User: A phenylalanine sits in a helix near the N terminus of my target, a CBS domain protein from Eubacteriales.

Target: MNALFLLTSKSDVAYLYDHNDIRQGLARMRIHHYTAIPVITAAGDYVGCISEGDFLWALIDRKDELPDLTIRDLIRPDFNRAAHIDITMETLLERVKVQNFVPITDDRNKFIGIITRKDVICYFQQRYEKEAIEDTKPLAVG

Starting nanobody: QVQLQESGGGLVQAGGSLRLSCAASGNLSDIKMVGWYRQAPGKEREFVAAIFRNGSTLYADSVKGRFTISRDNAKNTVYLQMNSLKPEDTAVYYCASDLTEYWGQGTQVTVSS

Predicted complex (target, then binder):
Amino acid sequence: MNALFLLTSKSDVAYLYDHNDIRQGLARMRIHHYTAIPVITAAGDYVGCISEGDFLWALIDRKDELPDLTIRDLIRPDFNRAAHIDITMETLLERVKVQNFVPITDDRNKFIGIITRKDVICYFQQRYEKEAIEDTKPLAVG
Amino acid sequence: QVQLQESGGGLVQAGGSLRLSCAASGNLSDIKMVGWYRQAPGKEREFVAAIFRNGSTLYADSVKGRFTISRDNAKNTVYLQMNSLKPEDTAVYYCASDLTEYWGQGTQVTVSS
């Protein structure tokens, strides 16, 4: 079954632009208290994700480059790849085992929002409670 | 458990309009999201449009500007208004919510050239 009903839309999500400089990125990370944040282009295409650790290591290892660096320069390949808008619950479950959120894109790779691990857990908690109630009914065998 | 029933499909000429209905058996206001999906022959089912409890909407790029999703809580029904229809819109259309466990039979939309 499709899991899009768990989406937090782009309008309610903090993100960075790939062209932001490091200072801009750090300021926005501090405001929103996320340990990782999605990165998009000015046109809204999903680029990847950046963590607090990525900033930390750039500040330590690339200090002399900082004035010339952009957020795009810090993006790790394959870190938290987006899932398509048609993501199944099964695929979503596998993704949230390793990531706190899954970025969602449409057919044109436009970032439309995220699905968080928290929302997945809350969803299954509600279903677990419903299933416990349903399990008090006799099993119908056709 | 809320059950959903699709209706309103049919045959229409390109450029025409059609309105699909997704009738709920339970209280629609308790549903987080209702979505429309479609499946053309030989293709995977794809997302079309969704409406969330807070009234926000989301559209696949292929239908943006042509399709409008809406909700009537008094009638417990979600509508998909399809305008400027193209042959590429030919498919079986399904509605589903966050409480849907199985796909229904859907409603056939056929757009002739």

How are variants of this binder compared?

Reply: Structures and outcomes alike are computed, not measured, and reflect how a structure prediction model rates each interface. Each variant is compared with the parent, the best design so far.

User: What does D98Y in CDR3 do?

Reply: Predicted binding is reduced. A small acid becomes a large aromatic, but neither the start nor this variant docks reliably, so contacts cannot explain it.

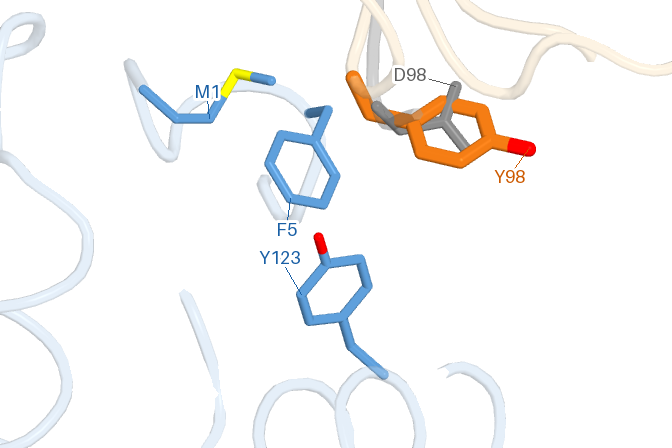
D98Y with target Met1, Phe5 and Tyr123, showing the old side chain in gray, the new in orange and target residues in blue. In every panel, a dashed line is a polar contact in that particular model; the text goes by what most predictions agree on, which may be fewer bonds.

User: And D98N?

Reply: It is a poorer predicted binder. Asparagine keeps the shape and drops the charge, and the binder's placement stays uncertain.

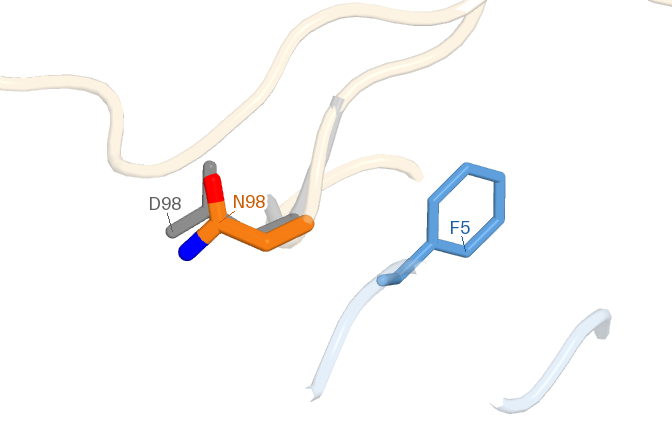
D98N with target Phe5, the old binder overlaid on the new pose.

User: What about D98W?

Reply: This is also expected to hurt. Tryptophan offers a broad nonpolar surface, yet no dependable pose emerges.

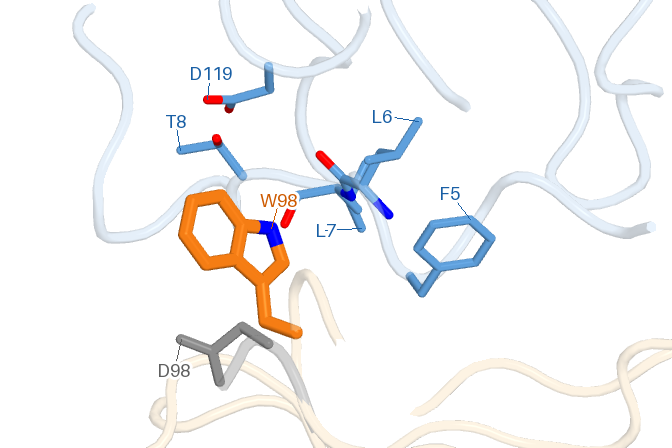
D98W with target Phe5 through Thr8 and Asp119, the old binder overlaid on the new pose.

User: How does F52Y+A96S+D98L fare?

Reply: Predicted binding is reduced. It adds hydroxyls in CDR2 and CDR3 and makes position 98 hydrophobic. Docking remains unresolved, and no single substitution can be blamed.

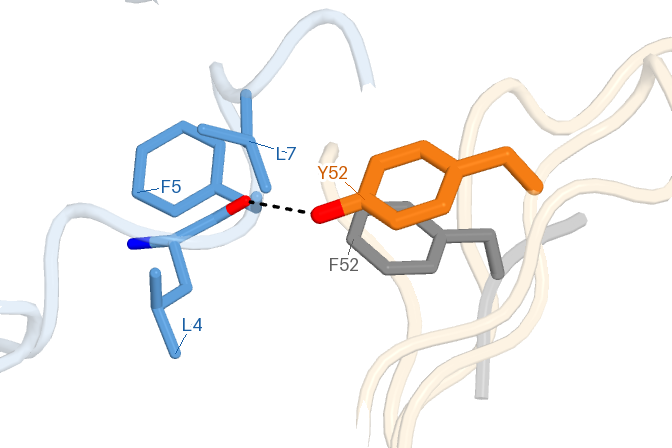
F52Y with target Leu4, Phe5 and Leu7.

User: And M33I+D98N+T100S?

Reply: It is a poorer predicted binder. A branched side chain in CDR1 and a smaller one in CDR3 accompany D98N, again without trustworthy contacts.

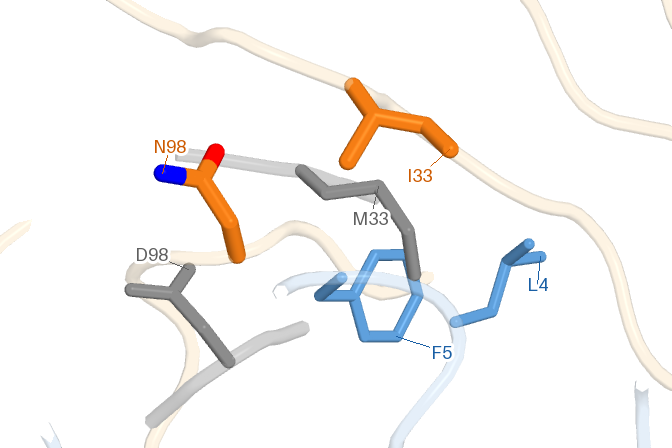
M33I+D98N with target Leu4 and Phe5.

User: What about F52L+L58G+E101T?

Reply: The combination is expected to hurt. It trims two hydrophobic CDR2 residues and removes a CDR3 charge, but the pose is too uncertain to supply a reason.

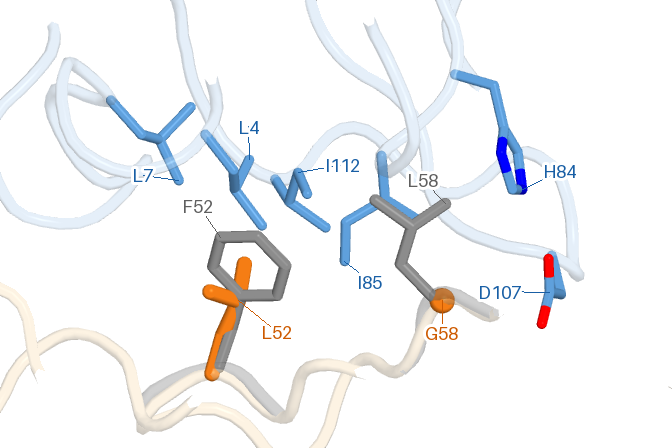
F52L+L58G with target Leu4, Leu7, Ile85 and Ile112, the old binder overlaid on the new pose.

User: What does E101P do?

Reply: Predicted binding is essentially unchanged. Proline restricts the CDR3 backbone without settling the docking. The starting design remains the parent.

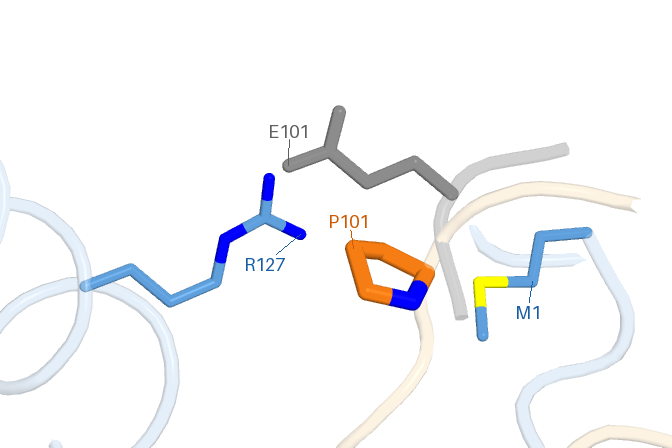
E101P with target Met1 and Arg127.

User: And S56D in CDR2?

Reply: Predicted binding is greatly improved, and this variant becomes the parent. The binder now has a defined pose. Its Asp56 rests against target Ser9 and Ser11, hydrogen bonding to both and to the Ser11 backbone.

A carboxylate reaches farther than serine's hydroxyl and can accept several hydrogen bonds. That plausibly suits this target loop, with its hydroxyl and backbone donors, and anchors the binder.

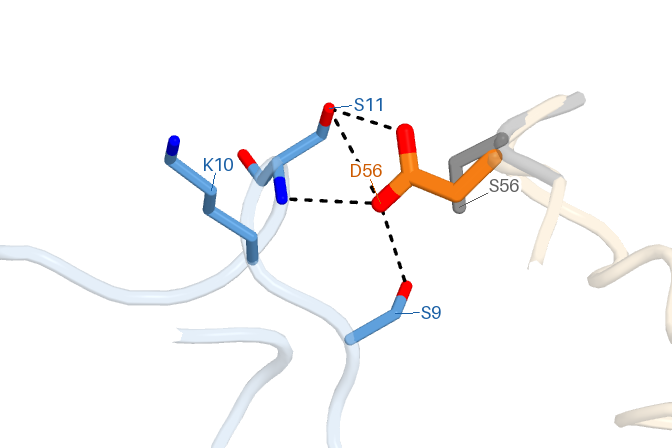
S56D with target Ser9, Lys10 and Ser11, the old binder overlaid on the new pose.

User: What does D98F do on that parent?

Reply: It gives a much poorer predicted binder. Binder Asp98 lies against target Phe5, and Phe98 reaches target Leu6 as well, but binder Asp56 loses its packing against target Ser11. The ring may disturb the CDR2 anchor in this setting, though these small contact changes hardly explain so large a drop.

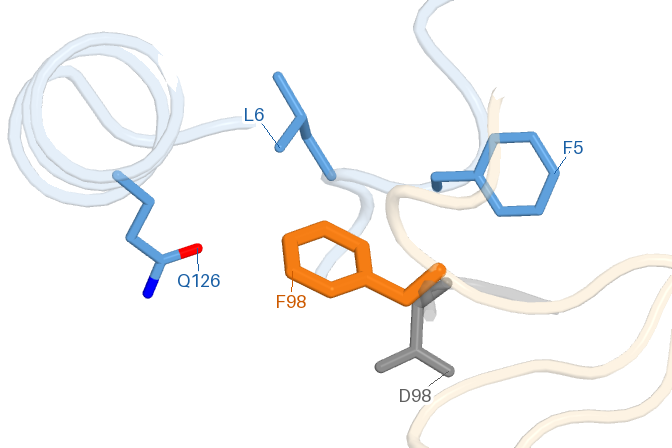
D98F with target Phe5, Leu6 and Gln126.

User: And E101P on this parent?

Reply: Here it is expected to hurt. Binder Glu101 forms a salt bridge with target Lys130, which proline only grazes. Binder Tyr37 also leaves target Phe5, and binder Asp56 loses its bond to the target Ser11 backbone. New contacts, including a salt bridge from binder Lys32 to target Asp119, apparently fail to compensate.

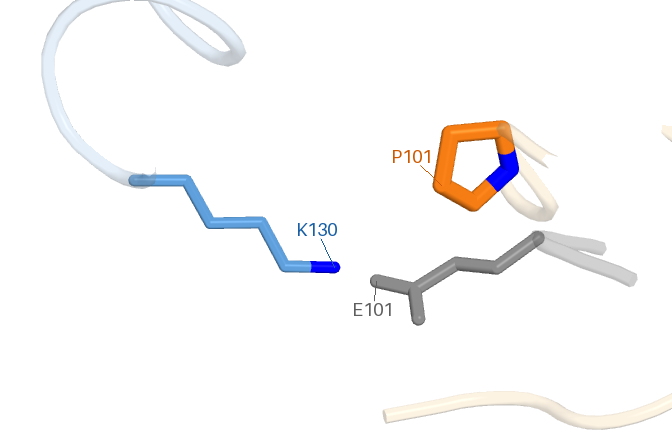
E101P with target Lys130.

User: What about M33Q+D98F+E101P?

Reply: Predicted binding is improved, and all three substitutions join S56D in the parent. The binder shifts on the target. In CDR1, Met33 simply lies against target Leu4 and Phe5, whereas Gln33 keeps the Phe5 contact and hydrogen bonds to the backbone of target Leu4 and Leu7.

In CDR3, position 98 moves from target Phe5 to Leu6, Leu7 and Asp119, and position 101 trades its salt bridge for packing against target Phe5 and Tyr123. Framework Tyr37 and Glu44 gain hydrogen bonds to the target backbone, while binder Lys32 loses its own.

D98F and E101P each hurt alone on the same parent, so context matters. Glutamine's amide, both donor and acceptor, may favor a pose where the two rings fit, but no variant tests M33Q alone.

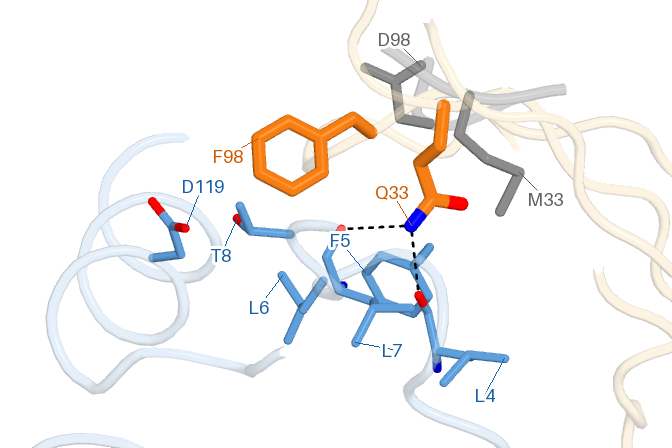
M33Q+D98F with target Leu4 through Thr8 and Asp119.

User: How does L99S in CDR3 fare?

Reply: Predicted binding is sharply reduced. Binder Leu99 makes a backbone-to-backbone hydrogen bond with target Phe5 and leans on target Asp119, while Ser99 holds no lasting contact. Binder Trp103 also loses target Phe5, and binder Glu44 its bond to target Met1, although binder Lys32 and Asp56 gain polar contacts.

Serine has the same backbone groups, so leucine's bulk probably holds the loop where that backbone bond can form.

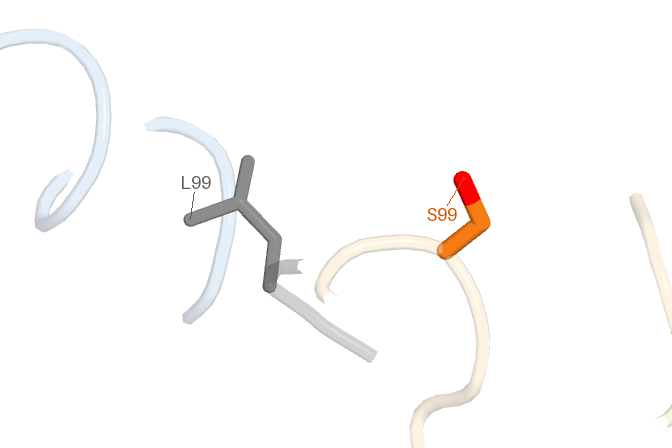
L99S, the old binder overlaid on the new pose, with no target residue near enough to draw.

User: And Q33M+T57I+F98Y?

Reply: Predicted binding is about the same, so the parent stays. Binder Met33 still touches target Phe5 but cannot make glutamine's hydrogen bonds. Binder Tyr98 keeps target Leu6, loses Leu7 and hydrogen bonds to Asp119. Position 57 in CDR2 has no persistent target contact either way.

Elsewhere, binder Asn54 switches from target Ser11 to Ser9 and Asp12, and binder Trp103 leaves target Phe5. Gains and losses may cancel.

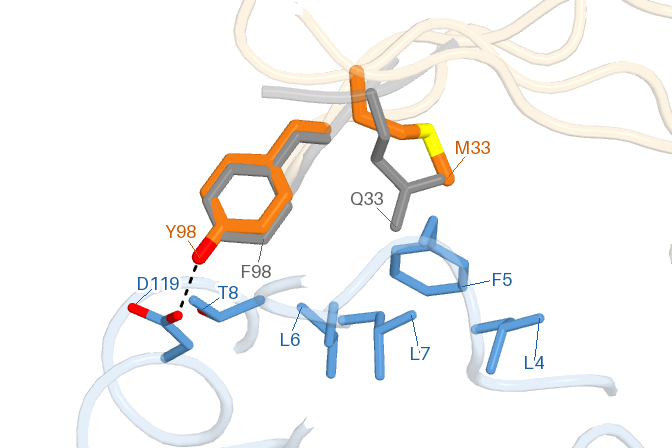
Q33M+F98Y with target Leu4 through Thr8 and Asp119.

User: What about F52Y+Y59R+T100R?

Reply: It is a far poorer predicted binder, with no reliable docking. In the parent, binder Phe52 sits against target Leu7 and Ser9, while binder Tyr59 and Thr100 only brush target Ile85 and Gln126, respectively. A hydroxyl at a packed position or two long, positive side chains could be disruptive, but their effects cannot be separated.

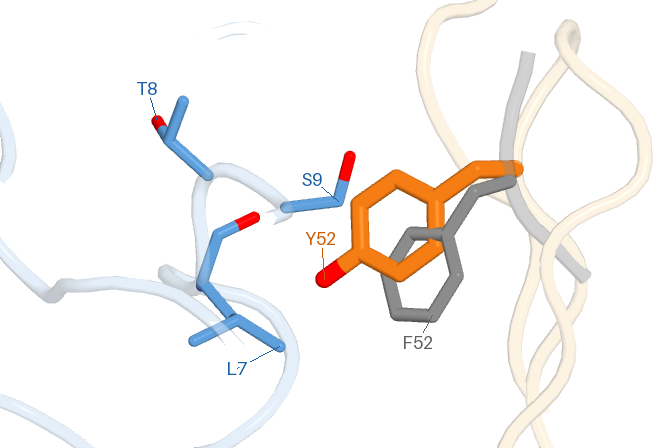
F52Y with target Leu7, Thr8 and Ser9, the variant overlaid on the parent's pose.

User: What does T57I do alone?

Reply: It is expected to help, and it is carried forward. Neither threonine nor isoleucine engages the target steadily, so the effect looks indirect, perhaps through the shape of CDR2. Nearby, binder Asn54 exchanges its hydrogen bond to target Ser11 for bonds to Ser9 and Asp12, and packs against Asp12.

The same switch appears in Q33M+T57I+F98Y without a net gain, suggesting that Q33M+F98Y together offset the benefit.

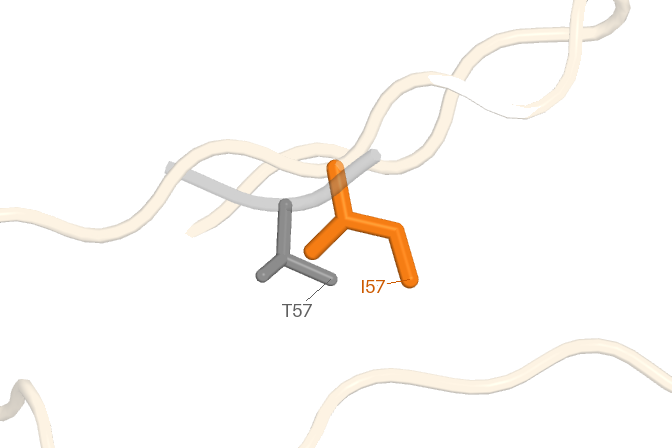
T57I, with no target residue near enough to draw.

User: Which design is best overall?

Reply: The one carrying M33Q+S56D+T57I+D98F+E101P, a far better predicted binder than the start, with a confidently modelled interface.

Its sequence: QVQLQESGGGLVQAGGSLRLSCAASGNLSDIKQVGWYRQAPGKEREFVAAIFRNGDILYADSVKGRFTISRDNAKNTVYLQMNSLKPEDTAVYYCASFLTPYWGQGTQVTVSS

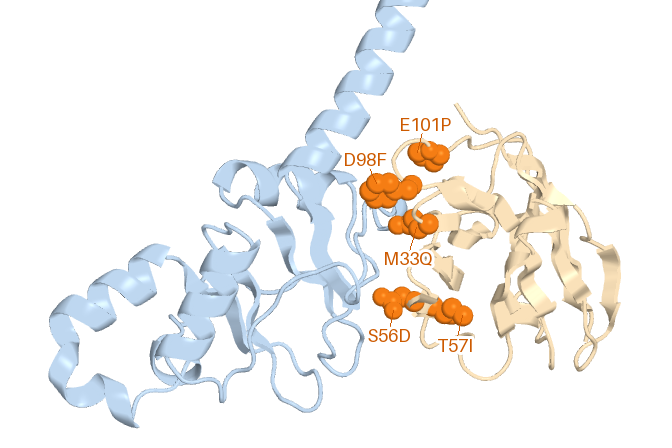
The final complex, with the target pale blue, the binder pale orange and side chains that differ from the start as orange spheres.

User: What does this target want from a binder?

Reply: The predictions favor hydrogen bonding partners for the target loop at Ser9, Ser11 and Asp12. Binder Asp56 has the clearest support, with Asn54 alongside and isoleucine at 57 apparently helping indirectly.

They also favor surrounding target Phe5. Binder Gln33, Tyr37 and Leu99 bond to its backbone, while Pro101 and Trp103 pack against it. Nonpolar side chains cover more of the site: binder Phe98 meets target Leu6, binder Phe52 target Leu7, binder Phe47 target Leu4 and Ile85, and binder Leu58 target Ile112. Several of these roles rest on modelled contacts alone.

The predictions disfavor shrinking binder Leu99 to serine, combining Tyr52 with arginines at 59 and 100, and introducing Phe98 or Pro101 singly. Those two are favored as a set with Gln33.